# Minibinder variants against the C-glycoside deglycosidase beta subunit

The target was the C-glycoside deglycosidase beta subunit from Eubacterium cellulosolvens.

Target sequence: MEKQVIQSVGFRNIKNGNGEITGFQFKVKLPYYRGVFLSQIRPGTLFVDGQKIEKDQITWTINGEEYTNQEMRGDFKTHWATTKPAVLKVKMPGGLAQGYHDLKYGFCFTSSYMPPIIQDGLDPDKESMVYMPEFGHHVNERRLLIV

Starting binder: SRYRAELLREITRELDRIRRDFIREAREHPRFKADPALLRRLLAMGAVFLPWWYRKLPEIMATIPESEPREPADKMLDEARRILASFISRFARQ

Backbone model:
């Protein structure tokens, strides 16, 4: 279930209404036994071919609606189901070149079953035995093709 | 109610069993037998989470509808089992 966070489909460049490539997208699935509210998500850092992508370059599209990290953090009502991949859209003028790219991405999520100090300190970019809840495969690496 | 109080005691006993199983599994594990400092760190991690779960049980049980008396508490117990198992696995890879 949680083994394939980054999906093999949906990796492509994004074009605007003028045909200009404004970035690219990829899909992730929630590696949990149940859905979460958006406020529970802790987005991690994306690396593409070893290059760091800043978190403010990425938005999440869930249930057809696009969210910034800040908007998700404040949304206690919208639910992300385990059966519906999220689309992560990365702002990057010119997008990615044709060919294979190595993606490294992960995220984690909170629950009320975590002590508040753990919830507050949860960091998807750090491996810490204090901050690592049961989902040990929240960071995923995949080689995917831009056609 | 008396029903909720009895159910809380039963579910608390299940949490007690989860705690005991965690401690036993940690102490019997070859990796932690070989490294007592690592064992202490693992047990300290459990000590951060376990008191929180003991405190949450009465709160969860107070909100359970009469028609679904156990489900939220069972979900917490399942989560606790998964978290503690994850700690054992991750600490063993140190």
């Amino acid at each position: 279930m949680e083994k394939q966070v980054i999906q093999s489909v949906g990796f492509r460049n994004i074009k605007n209404g003028n045909g200009e490539i404004t970035g690219f997208q990829f899909k992730v699935k929630l590696p949990y036994y149940r859905g979460v509210f958006l406020s529970q998500i802790r987005p991690g850092t994306l690396f593409v071919d070893g290059q760091k992508i800043e978190k403010d370059q990425i938005t999440w599209t869930i249930n057809g609606e696009e969210y910034t990290n800040q908007e998700m953090r404040g949304d206690f009502k919208t639910h992300w189901a385990t059966t519906k991949p999220a689309v992560l859209k990365v702002k990057m003028p010119g997008g990615l070149a044709q060919g294979y790219h190595d993606l490294k991405y992960g995220f984690c999520f909170t629950s009320s079953y975590m002590p508040p100090i753990i919830q507050d300190g949860l960091d998807p970019d750090k491996e810490s035995m204090v901050y690592m809840p049961e989902f040990g495969h929240h960071v995923n690496e995949r080689r995917l093709l831009i056609v | 109610s008396r029903y909720r109080a009895e159910l809380l005691r039963e579910i608390t006993r299940e949490l007690d069993r989860i705690r005991r199983d965690f401690i036993r599994e940690a102490r019997e594990h070859p990796r932690f037998k070989a490294d007592p400092a690592l064992l202490r760190r693992l047990l300290a991690m459990g000590a951060v989470f376990l008191p929180w779960w003991y405190r949450k049980l009465p709160e969860i049980m107070a909100t359970i509808p009469e028609s679904e008396p156990r489900e939220p508490a069972d979900k917490m117990l399942d989560e606790a089992r998964r978290i503690l198992a994850s700690f054992i696995s991750r600490f063993a890879r140190q």

All structures and outcomes below were computed, not measured in an assay.

## M45L+E79Y

In predicted binding, M45L+E79Y was neither a gain nor a loss relative to the starting design, which remained the running best. Binder Tyr79 kept the glutamate's hydrogen bond to target Tyr32 and also reached target Ser111, Met132 and Phe135. However, binder Leu45 lacked the methionine's contact with target Val130, and the pose shifted, breaking hydrogen bonds to the target backbone at Tyr113 and Met114. These changes may have cancelled out.

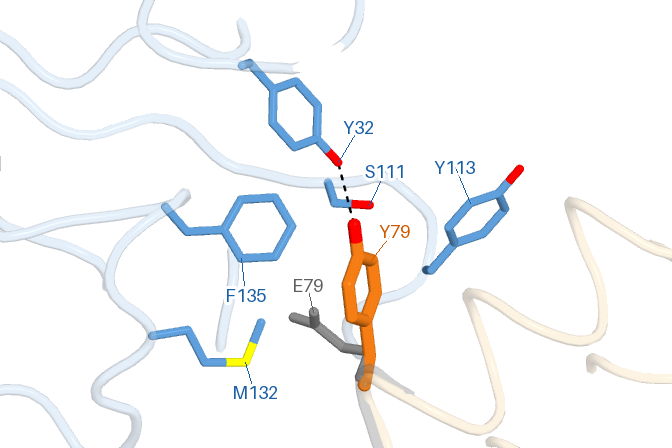
E79Y, with the old binder laid onto the new pose, the old side chain gray, the new one orange, and target Tyr32, Tyr113 and Phe135 among the blue residues. These views use one predicted model apiece and draw its polar contacts as dashes; the description keeps to bonds found in a majority of the models.

## W52F+R90L+F91I

The prediction for W52F+R90L+F91I was reduced binding, and it was dropped. Binder Trp52 had hydrogen-bonded to the backbone of target Ser112 and Met114, while binder Arg90 and Phe91 had touched target Met132 and Met129, respectively. The variant could not be placed reliably, leaving its contacts unknown.

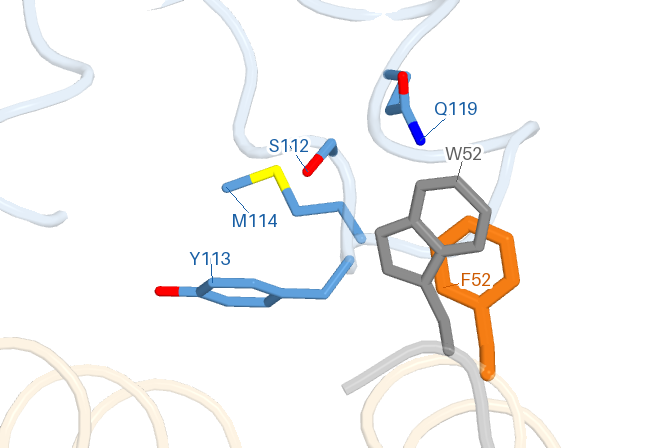
W52F near target Ser112, Tyr113 and Met114, with the old binder overlaid on the new pose.

## W52F

For W52F alone, predicted affinity fell, so the starting design stayed the running best. The pose was again uncertain. Phenylalanine lacks tryptophan's ring NH, so lost hydrogen bonding to the target backbone was a plausible cause in this background.

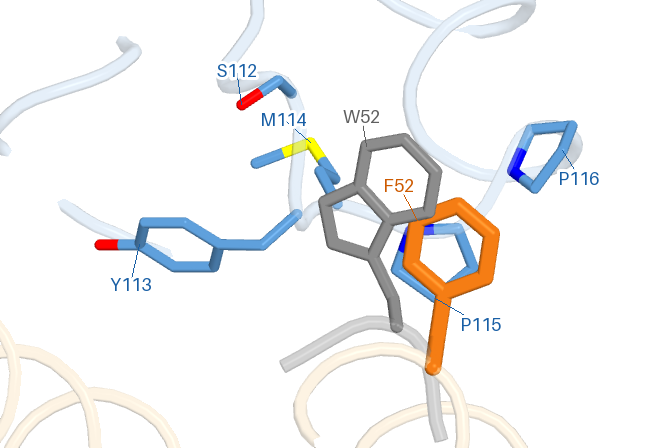
W52F beside target Ser112 through Pro116, with the old binder overlaid on the new pose.

## P72E+E79I+R90Y

P72E+E79I+R90Y yielded a binder predicted to grip the target far more firmly, and it became the running best. Binder Pro72 had only grazed target Tyr113, whereas Glu72 hydrogen-bonded to it and formed a salt bridge with target Arg34. Binder Ile79 gave up the hydrogen bond to target Tyr32 but set a nonpolar side chain against target Tyr113 and Phe135, both aromatic. Binder Tyr90 met target Ser128 and Met129 in place of Met132. The pose also shifted, and no single substitution could be credited.

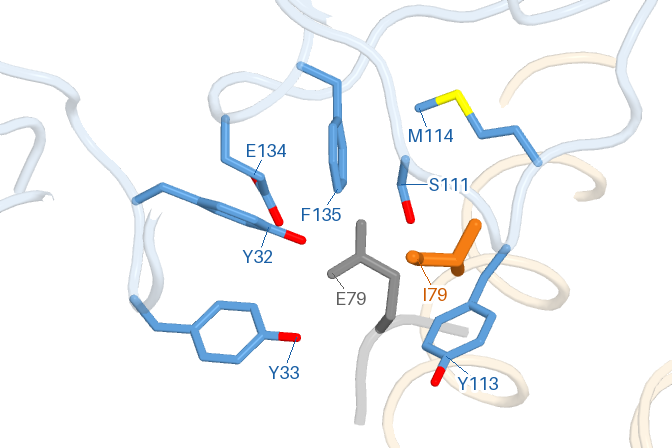
E79I among target residues including Tyr32, Tyr113 and Phe135.

## K75E

Modelled binding improved with K75E, which was carried forward. Binder Lys75 had simply rested against target Tyr33 and Tyr113. Glu75 kept those contacts, adding hydrogen bonds to target Tyr32, Tyr33 and Ser111 and a salt bridge with target Arg34. A carboxylate probably suited this patch because it could both accept hydrogen bonds from hydroxyls and complement the arginine's positive charge.

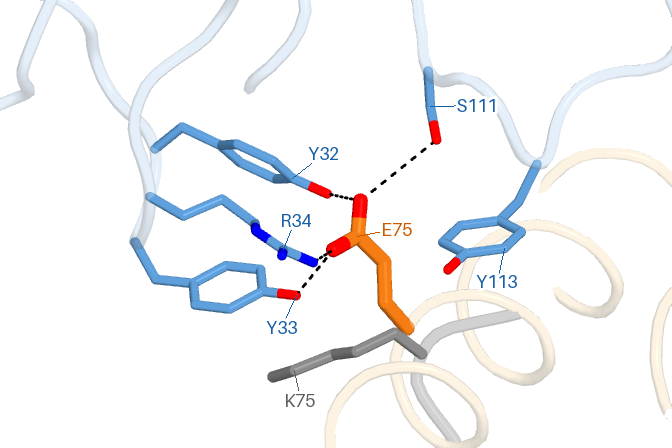
K75E with target Tyr32, Tyr33, Arg34, Ser111 and Tyr113.

## E72M+I83Y

In predicted binding, E72M+I83Y was a large step backward from the running best and was discarded. Binder Met72 touched target Tyr33 but lost the glutamate's bonds to target Arg34 and Tyr113. Binder Ile83 had sat among nonpolar target Met114, Ile118 and Val130; the larger Tyr83 reached over to hydrogen-bond with target Ser111, and the pose moved. Lost charge, added bulk or both could have been responsible.

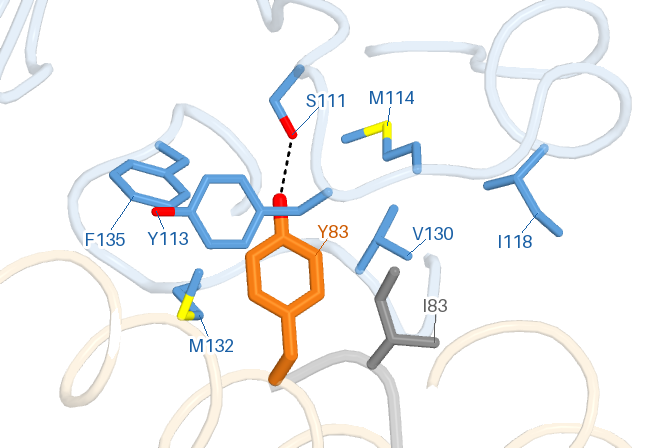
I83Y with target residues including Ser111, Met114, Ile118 and Val130.

## K56L+E75M+R93H

The prediction for K56L+E75M+R93H was sharply reduced binding, so the running best stood. Binder Met75 retained only a contact with target Tyr33, without the glutamate's hydrogen bonds or salt bridge. Binder His93 lost the arginine's salt bridge to target Glu127, while binder Leu56 stayed against target Tyr113 and added Ser112. The missing charge pairs were a likely cause, though neither was isolated here.

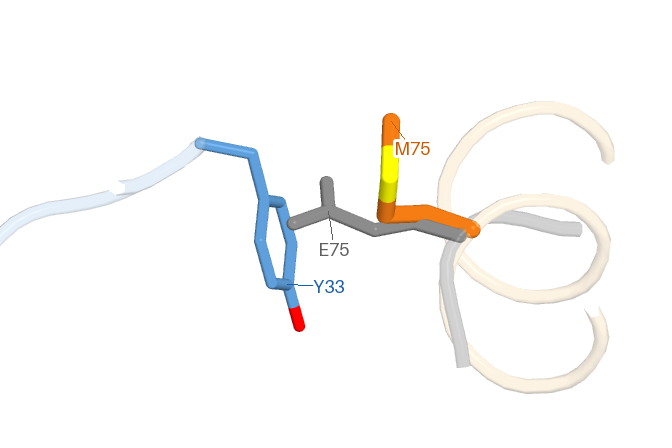
E75M near target Tyr33, with the old binder overlaid on the new pose.

## F87V+S89R

For F87V+S89R, computed affinity rose slightly, making it the running best. Binder Val87 touched target Met129 as the phenylalanine had, and binder Arg89 just brushed target Tyr131, where serine had made no lasting contact. Binder Ile83 lost touch with target Ile118. The contacts did not clearly explain the small gain.

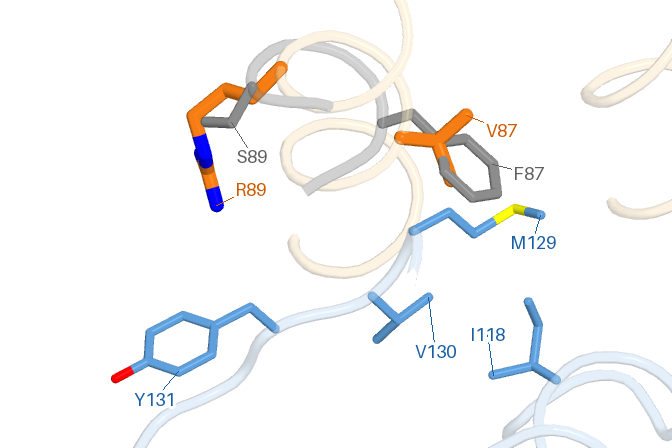
F87V+S89R with target Ile118, Met129, Val130 and Tyr131.

## W52F+M76A+Y90F

W52F+M76A+Y90F gave a binder expected to grip about as firmly as the running best, and it was not adopted. Binder Phe52 covered target Tyr113 through Pro116 as tryptophan had, binder Ala76 still touched target Tyr113, and binder Phe90 kept target Ser128 and Met129 but not Glu127. In the running best, binder Trp52 no longer made its original hydrogen bonds, which may explain why phenylalanine was now tolerated, although the accompanying substitutions could have compensated.

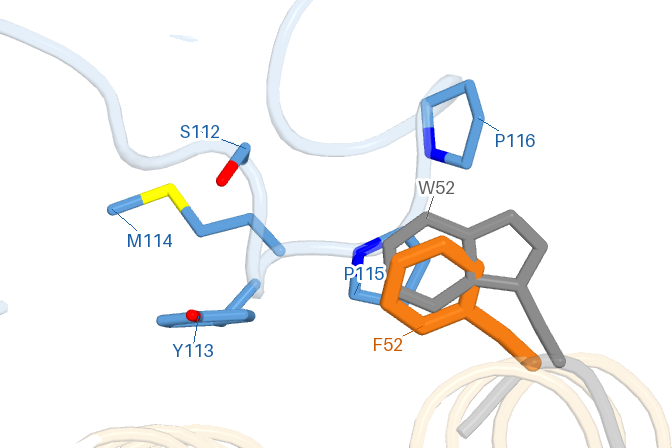
W52F against target Ser112 through Pro116.

## F49I+I60D

Predicted binding held with F49I+I60D, leaving the running best unchanged. Binder Ile49 preserved the phenylalanine's nonpolar contacts with target Pro115 and Ile118 but lost Ile117, which binder Met45 and Val48 picked up. Binder Asp60 scarcely reached target Tyr113, against which the isoleucine had rested, suggesting that this contact was dispensable.

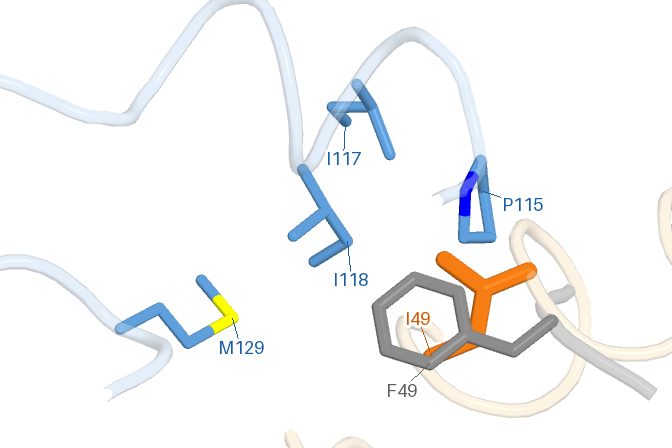
F49I with target Pro115, Ile117, Ile118 and Met129.

## W52Y+V87A

In modelled binding, W52Y+V87A was neither a gain nor a loss and was not kept. Binder Tyr52 maintained the tryptophan's contacts and hydrogen-bonded to the backbone of target Ser112. Binder Ala87 exchanged packing against target Met129 for a hydrogen bond between their backbones. Losses elsewhere, including binder Ile83's contact with target Val130, may have offset the new bonds.

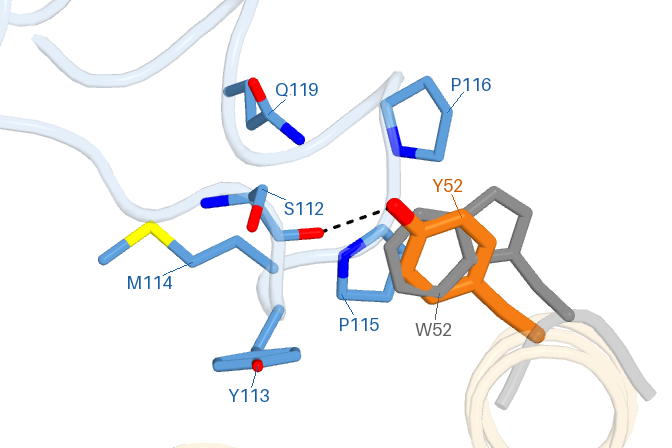
W52Y alongside target Ser112 through Pro116 and Gln119.

## I79L+R89L+Y90H

The prediction for I79L+R89L+Y90H was essentially unchanged binding, and the running best stayed. Binder Leu79 remained against target Tyr113 and Phe135, trading Met114 for Met132, so either leucine or isoleucine seemed to fit. Binder Leu89 made no stable contact where arginine had skimmed target Tyr131, and binder His90 kept only target Met129 of the tyrosine's partners.

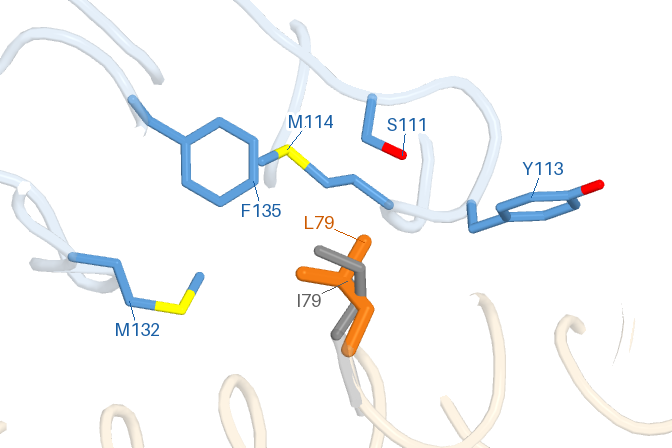
I79L with target residues including Tyr113, Met114, Met132 and Phe135.

## K56L+E72Q+I79V

For K56L+E72Q+I79V, predicted affinity fell relative to the running best, and the design was set aside. Neutral binder Gln72 lost the salt bridge to target Arg34 and the hydrogen bond to target Tyr113. The shorter binder Val79 no longer reached target Met114, while binder Leu56 still touched target Tyr113. Lost charge and thinner packing were both plausible causes.

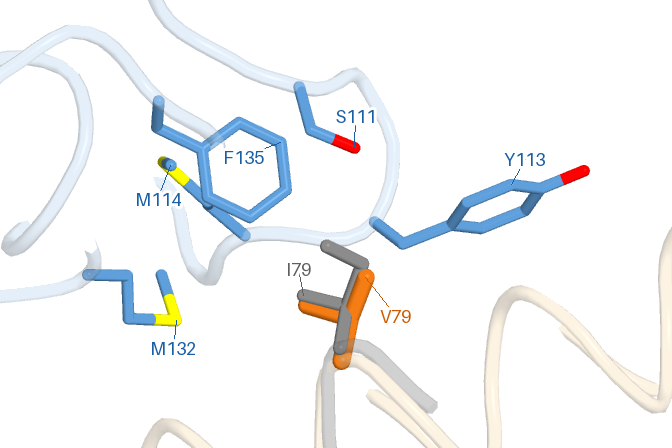
I79V near target residues including Tyr113, Met114 and Phe135.

## I83L+Y90R

I83L+Y90R yielded a binder predicted to grip more firmly, and it became the running best. Binder Leu83 kept target Val130 and exchanged Met114 and Met132 for Pro115 and Ile118. Binder Arg90, a return to the starting residue, gave up target Glu127 and Ser128 but hydrogen-bonded to the backbone of Met129. Binder Ser86, Arg89 and Arg93 also gained contacts with target Tyr131. Together, the substitutions may have seated this end of the binder's fourth helix better.

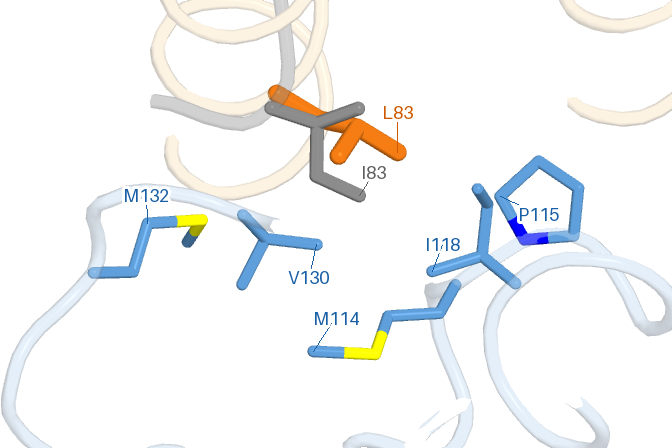
I83L with target Met114, Pro115, Ile118, Val130 and Met132.

## F49Y+S86L+R90I

Predicted binding worsened greatly with F49Y+S86L+R90I, which was rejected. Binder Ser86 and Arg90 had hydrogen-bonded to the backbone of target Val130 and Met129, respectively. Their nonpolar replacements lost those bonds and, in a shifted pose, reached target Ile118 and Ile117. Binder Tyr49 lacked the phenylalanine's contacts with those isoleucines, and binder Trp52 came away from target Met114 through Pro116. The hydrogen bonds may have held the helix in register, but F49Y could also have contributed to the loss.

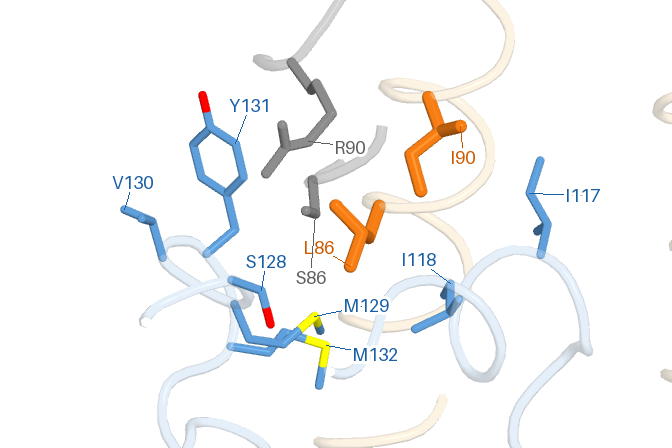
S86L+R90I with target Ile117, Ile118 and Ser128 through Met132.

## P72E+K75E+E79I+I83L+F87V+S89R

The best design overall was the one produced by I83L+Y90R. It differed from the start by P72E+K75E+E79I+I83L+F87V+S89R and was predicted to bind far better, with a confidently modelled interface.

Final binder: SRYRAELLREITRELDRIRRDFIREAREHPRFKADPALLRRLLAMGAVFLPWWYRKLPEIMATIPESEPREEADEMLDIARRLLASVIRRFARQ

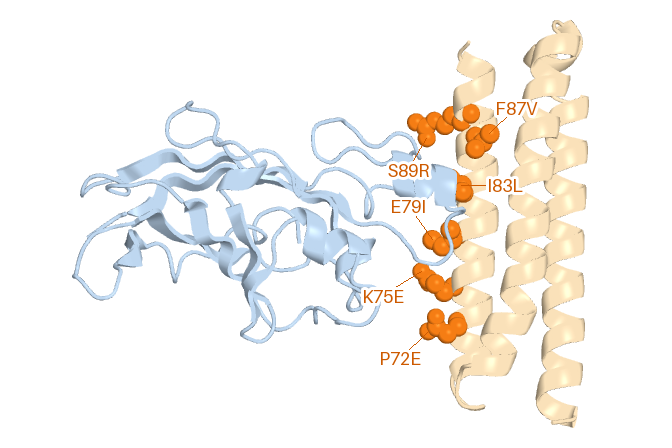
The whole final complex, with the target pale blue, the binder pale orange and side chains that differ from the start as orange spheres.

The predictions favored a binder whose third and fourth helices surrounded target Tyr113, with glutamates at binder positions 72 and 75 facing the target's Tyr32, Tyr33 and Arg34 patch. Glu75 had the cleanest evidence, having been tested alone, although its partners varied between models.

Nonpolar contacts carried the middle of the interface. The models favored isoleucine or leucine at binder position 79 against target Tyr113 and Phe135, leucine at binder position 83, and a hydrophobic residue at binder position 49 against target Pro115 and Ile118. Binder position 52 laid an aromatic ring along target Tyr113 through Pro116; tryptophan was the safest choice, with phenylalanine and tyrosine tolerated in a later background. Along target Met129 through Tyr131, the best model used hydrogen-bonding side chains: binder Ser86, Arg90 and Arg93.

The predictions argued against removing the negative charge at binder position 72 or 75, placing tyrosine at 83, or combining Tyr49 with aliphatic residues at 86 and 90, though each warning came from designs with several substitutions.